Side chains at the interface of a nanobody and FapA

Our target is FapA, the FruA-associating protein of Cystobacterineae, in this sequence: MNQVEPTPQVAGWLRMRASQWLTTAQKDFNAALFARDGSEASFDRYADARSELDSAEAWALRVSEFLAHVR

Our starting binder is a nanobody of 118 residues: EVQLVESGGRLVRTGGSLRLSCAASGSVSSLVLVGWFRQAPGKEREVVALIDWLEGDTWHADFVKGRFTISRDNAKNTVYLQMNSLKPEDTAVYYCAAATPYSMFGYWGQGTQVTVSS

Here is the predicted structure of the unmutated complex.
Amino acid sequence: MNQVEPTPQVAGWLRMRASQWLTTAQKDFNAALFARDGSEASFDRYADARSELDSAEAWALRVSEFLAHVR
Amino acid sequence: EVQLVESGGRLVRTGGSLRLSCAASGSVSSLVLVGWFRQAPGKEREVVALIDWLEGDTWHADFVKGRFTISRDNAKNTVYLQMNSLKPEDTAVYYCAAATPYSMFGYWGQGTQVTVSS
Repeated sequence: MNQVEPTPQVAGWLRMRASQWLTTAQKDFNAALFARDGSEASFDRYADARSELDSAEAWALRVSEFLAHVR
Repeated sequence: EVQLVESGGRLVRTGGSLRLSCAASGSVSSLVLVGWFRQAPGKEREVVALIDWLEGDTWHADFVKGRFTISRDNAKNTVYLQMNSLKPEDTAVYYCAAATPYSMFGYWGQGTQVTVSS
């Protein structure tokens, strides 16, 4: 059940939070990518950063869809 | 899946205080956002406060104007709503709700009744 409607106050906050998470996840992914050294530990850090970036991208899209669908 | 259980709603007098709790269980690692909503009889459900599950940043509606504070206890997977300076117009059923990247507020508790008397 998706009964919540966005308000102008909440829209700004949601946009800001999604953008900040995405920026941080992109930065962390790039850092993990360039820190790879062939070790299993560095591969695990890279895989974790990739997963976090995927989640941040999914959330940014969800927020965009929510804010575009005004009710 | 995520389950949410609210508690703490009761009858209080105008000017009183009350703390609501929302215990989350299940796939809690997928949560992005948790919030408190309320619905008074004959009115539409409205957002009261939100907390970012990942970093704990908060947002509060203007109508609670420093009277209500959302917070969380990471160790207990529990979100709170501290309600101070309560007014009769705060009377409502209060709901906890959660969002994931794939469901904007797709998970809801059953609600807890708050009644503020004169």

The site is mostly helical. FapA presents three tryptophans, W13, W21 and W59, along with R17, R62 and a hydrophobic patch at V63 and F66. The nanobody's CDR1 rests on the tryptophans, CDR2 brings acidic side chains to target R17, and CDR3 lies along the helix bearing target W59 and R62.

We number each chain sequentially, without an antibody scheme. All structures and binding outcomes here are computational estimates, and none has been measured. Each mutant is built on the best design so far, the template, and compared with it.

We begin in CDR2 with L54I, where the predicted binding call is no change. Leucine packs against target W21, and isoleucine does the same. Moving the branch of an aliphatic side chain seems to matter little here, and we keep leucine.

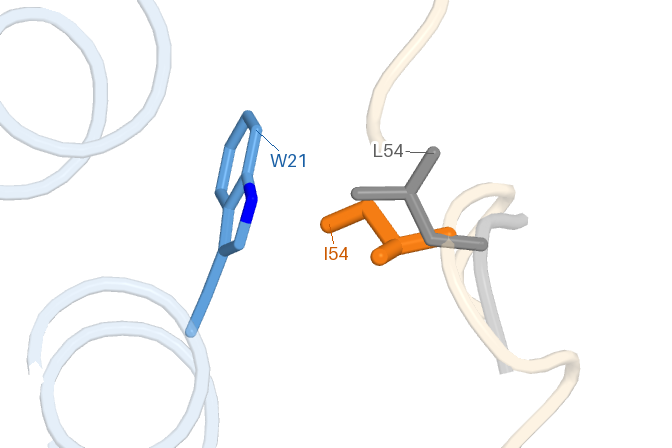
Binder mutation L54I beside target W21, with the old side chain in gray, the new one in orange and the target residue in blue. In every panel, a dashed line is a polar contact in that particular model; the text follows the consensus of the predictions, so the two can differ.

Relative to the template, V32I in CDR1 is predicted to disfavor complex formation. Both side chains touch target W21 and W59, but binder P101 loses its packing against target A58 and W59. The extra carbon may crowd the neighboring CDR3 loop off the helix. Valine stays.

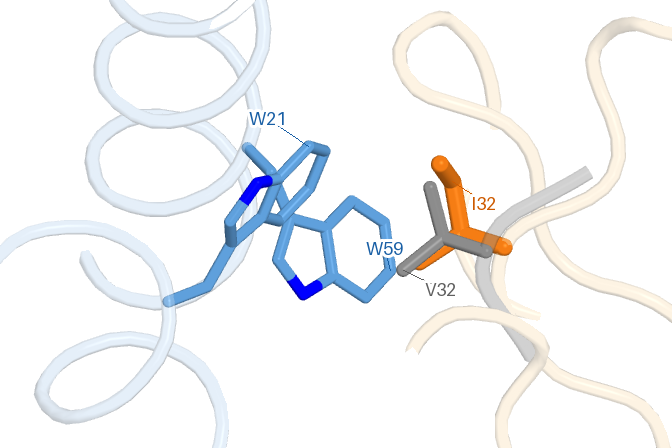
V32I with target W21 and W59.

If the binder is given V32L and D57M together, it is expected to bind far worse. In the template, V32 sits against two target tryptophans, while D57 hydrogen-bonds to target W13 and forms a salt bridge with R17. Leucine adds bulk and methionine removes the charge, so either could be responsible. The mutant cannot be placed reliably on FapA, leaving no new contacts to read, and we keep neither mutation.

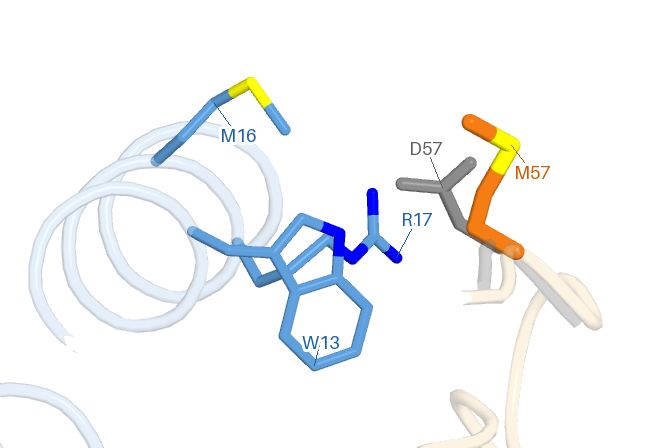
D57M with target W13, M16 and R17.

The computed verdict on T100N, in CDR3, is unchanged binding. Threonine and asparagine both just graze target W59 and R62. Binder Y102 loses its contact with target A58, apparently at little cost, and the template stands.

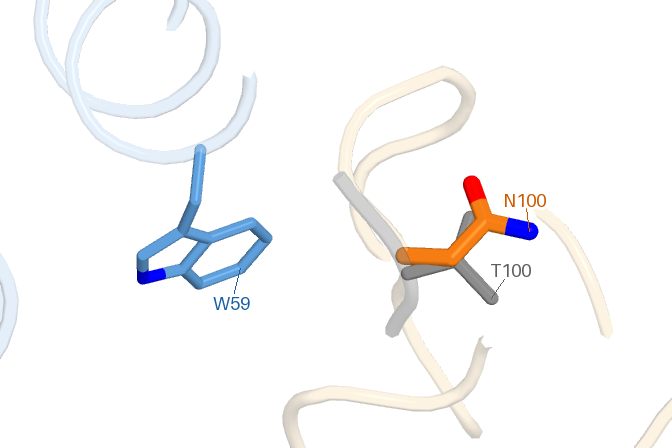
T100N with target W59.

Next door, P101I renders the binder more potent in the prediction. Like proline, isoleucine packs against target A58 and W59 and hydrogen-bonds through its backbone to R62, while binder Y102 again leaves A58. These contacts do not explain the gain, though a longer side chain may fit the helix surface better. This mutant becomes the template.

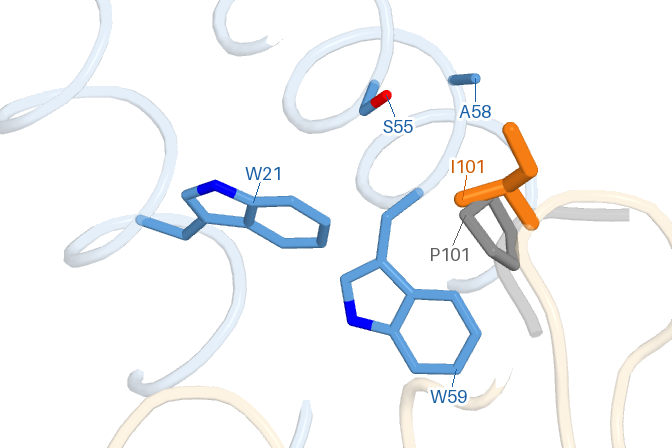
P101I with target W21, S55, A58 and W59.

In modelled binding, the double mutant L54I and T100D is unchanged. Position 54 still leans on target W21, and the aspartate only brushes W59 and R62, forming no salt bridge with that arginine. Neither mutation is carried forward.

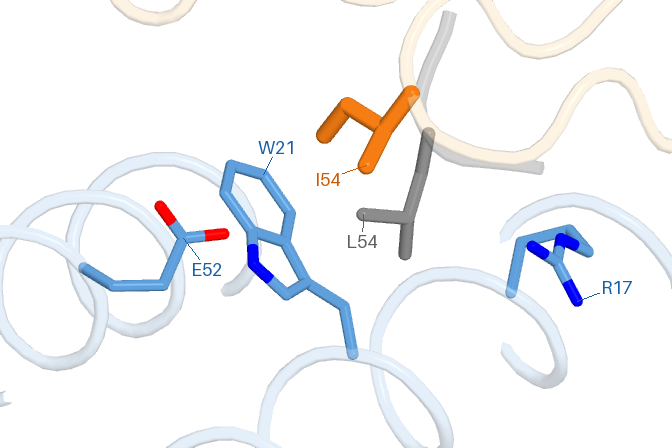
L54I with target R17, W21 and E52.

For L54R, the predicted call is a gain. Arginine preserves the packing against target W21 and adds a salt bridge to target E52. It also comes near the positive charge of target R17, but the new pairing presumably outweighs that repulsion. Notice how arginine can do two jobs, with a hydrocarbon stem and a charged tip. R54 joins the template.

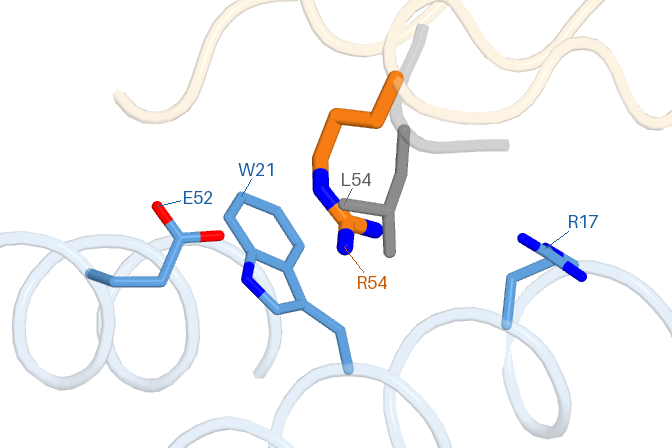
L54R with target R17, W21 and E52.

Against this template, R54Y seems to disfavor the modelled complex. Tyrosine finds no lasting partner, so the contacts with target W21 and E52 both go, as does the salt bridge from binder E55 to target R17. An aromatic ring near a tryptophan is no guarantee of stacking. We keep arginine.

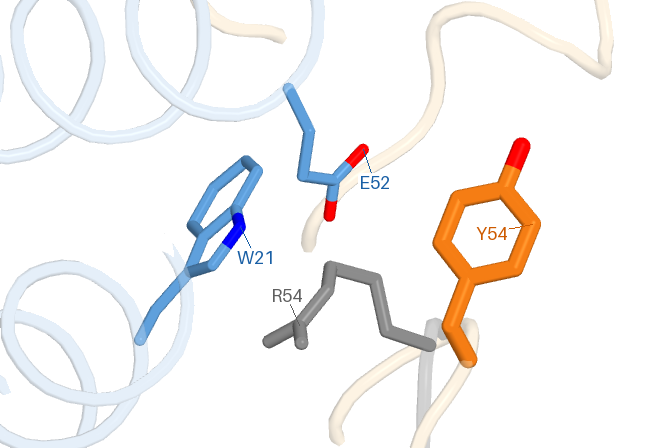
R54Y with target W21 and E52.

Give the binder T100S, and it is expected to bind no differently. Serine skims target W59 and R62 just as threonine does, suggesting that the missing methyl group contributes little. Threonine remains.

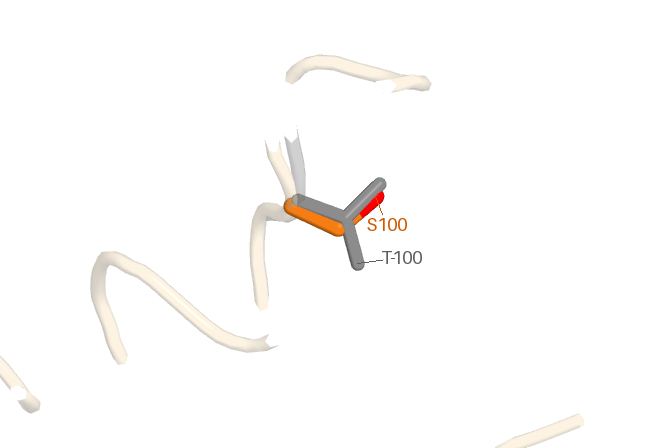
T100S, with no target residue near enough to be drawn.

The verdict on F105D, further along CDR3, is reduced binding in the prediction. Neither side chain holds a steady contact with FapA. Elsewhere, binder I101 loses target A58, while binder L50 picks up target V10. The effect looks indirect: a charge in place of a hydrophobic ring may unsettle the loop. We set it aside.

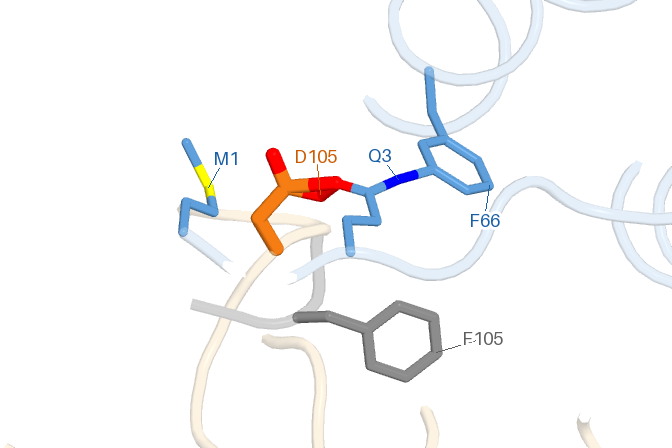
F105D with target M1, Q3 and F66.

D57E leaves the binder neither more nor less potent, as computed. Glutamate still lies against target R17 but lacks the salt bridge that aspartate makes. Perhaps the nearby binder acids D52 and E55 cushion that loss. We stay with aspartate.

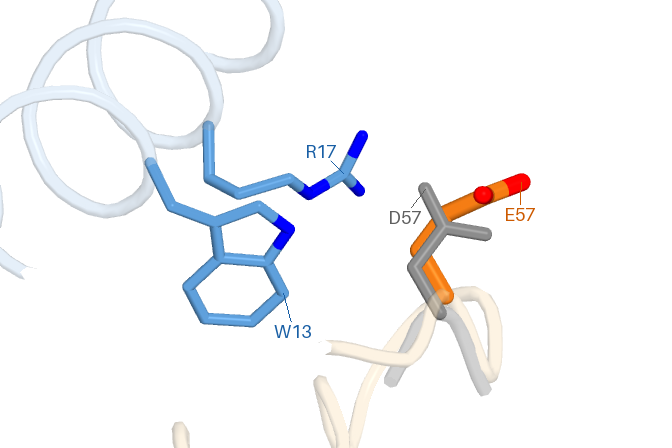
D57E with target W13 and R17.

Binding-wise, the A99N mutant is predicted to be severely impaired. Both alanine and asparagine contact target W59, and binder F105 gains a contact with target V4, so the contacts alone do not explain the drop. A larger, polar amide may be hard to accommodate against the tryptophan. The template is unchanged.

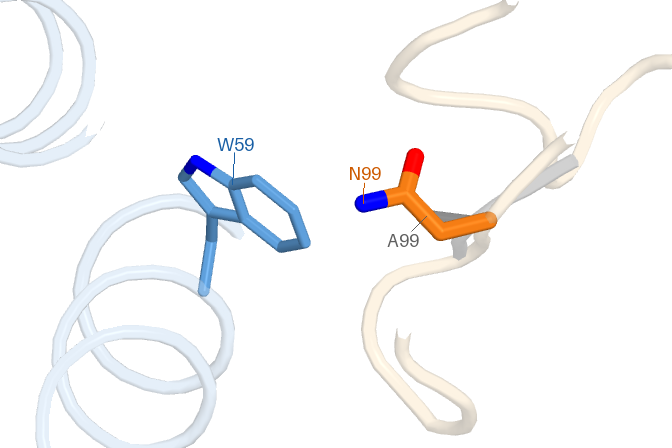
A99N with target W59.

For A99S with F105L, the computed call is a gain. Serine retains the contact with target W59, and leucine reaches target F66, where phenylalanine had no steady partner. Binder L33 also gains target L14, and binder I101 gains target W21, suggesting that the loops settle more snugly. We cannot divide the credit between the mutations, and both enter the template.

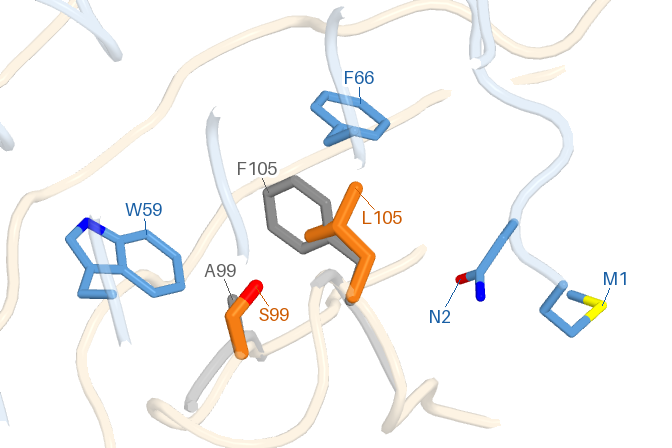
F105L and A99S with target M1, N2, W59 and F66.

Relative to that template, Y102L is predicted to leave complex formation unaffected. Either residue makes only glancing contact with target R62, so the ring and its hydroxyl appear dispensable. With nothing gained, tyrosine stays.

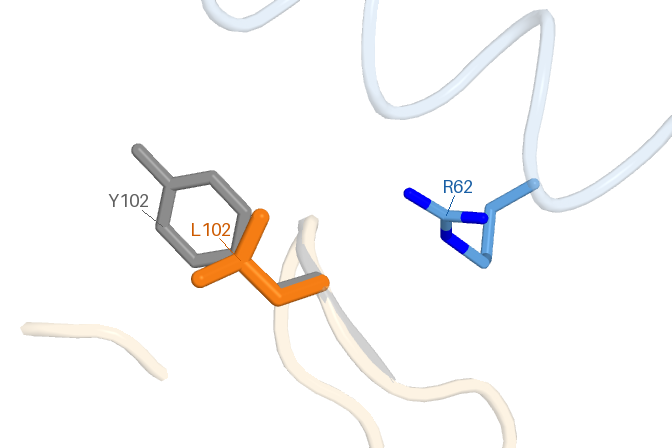
Y102L with target R62.

If the binder is given L105V, we expect it to bind far worse. Valine meets target Q3 instead of F66. Binder L33 also loses target L14, and binder I101 loses target W21 and A58. A shorter side chain, branched close to the backbone, probably cannot span the gap to F66, and the loops may shift as a result. We keep leucine.

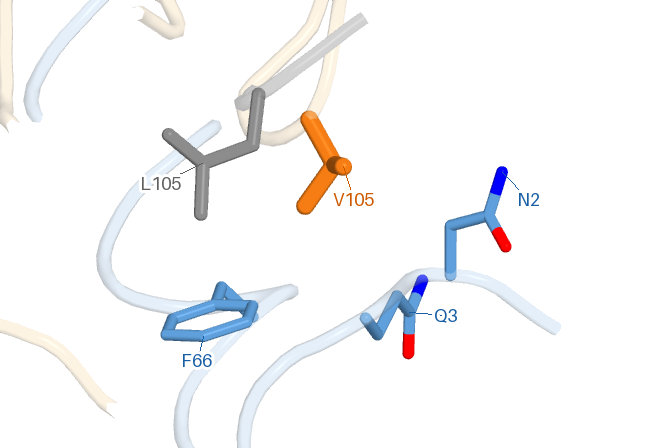
L105V with target N2, Q3 and F66.

The predicted verdict on T58F with M104Q is sharply reduced binding. In the template, T58 hardly reaches target W13, whereas M104 nestles among target W59, R62, V63 and F66. The mutant yields no trustworthy model of the complex. A polar amide in that largely hydrophobic pocket is a plausible cause, but the bulky phenylalanine could also contribute. Both are dropped.

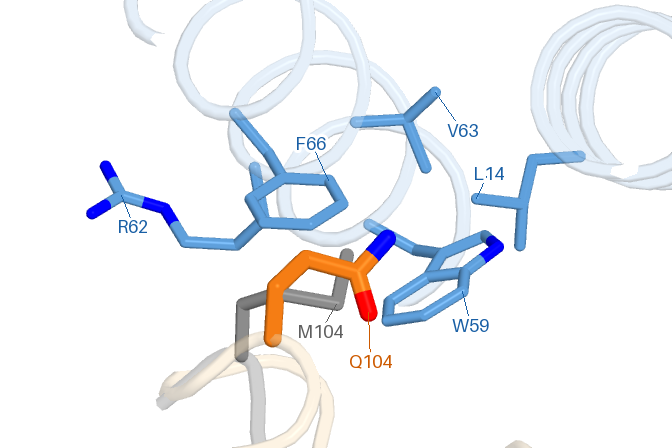
M104Q with target L14, W59, R62, V63 and F66.

Together, T100I and S103Y render the binder less potent in the model. Both positions remain marginal: 100 still grazes target W59 but no longer R62, and 103 grazes R62 before and after. Their neighbors lose more, as I101 gives up its backbone hydrogen bond to target R62 and M104 its packing against that arginine. Added bulk at either position may displace the loop, and we keep neither.

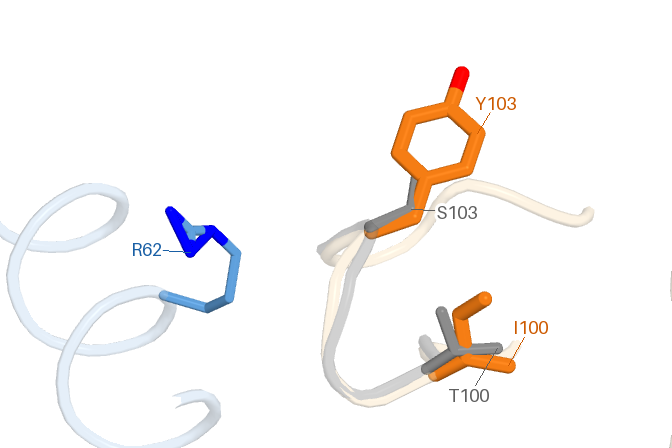
T100I and S103Y with target R62.

As for predicted binding, the I101R mutant is unchanged. Arginine keeps the packing against target S55 and A58 and the backbone bond to R62. It trades target W21 for W59 and adds a hydrogen bond to S55. Its long stem seems able to stand in for isoleucine, which we retain.

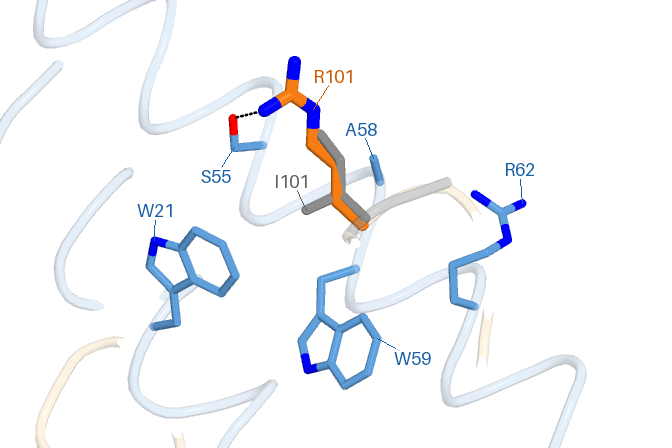
I101R with target W21, S55, A58, W59 and R62.

The best design in this series therefore carries L54R, A99S, P101I and F105L. Its interface is modelled with confidence, and it is predicted to bind far better than the start.

Here is its sequence: EVQLVESGGRLVRTGGSLRLSCAASGSVSSLVLVGWFRQAPGKEREVVALIDWREGDTWHADFVKGRFTISRDNAKNTVYLQMNSLKPEDTAVYYCAASTIYSMLGYWGQGTQVTVSS

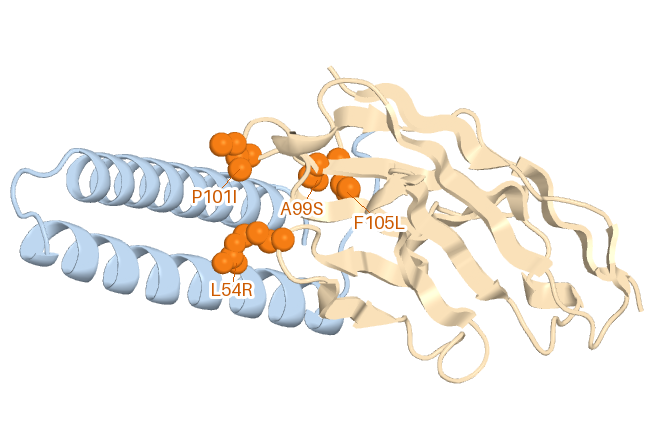
The whole final complex, with FapA in pale blue, the binder in pale orange and the side chains that differ from the start as orange spheres.

So what does FapA want from a binder? The predictions favor closely fitted hydrophobic cover for its aromatic residues. Binder V32, L33, L50 and the binder's own W59 cover the target tryptophans, M104 and L105 meet target F66, and framework F37 and W108 rest on target V4. Position 101 does well with isoleucine or arginine, packing along the helix while its backbone bonds to target R62. Position 99 appears to need something small, such as alanine or serine.

In CDR2, the predictions favor complementary charges: acids at 52, 55 and 57 around target R17, and arginine at 54 reaching past target W21 to E52. Position 100 tolerates small polar residues and 102 tolerates leucine, without benefit.

They disfavor extra bulk at 32 or 99, tyrosine in place of R54, and valine or aspartate at 105. On the less certain evidence of paired mutations, they also argue for keeping the acid at 57 and the methionine at 104, and against enlarging 100 and 103 together.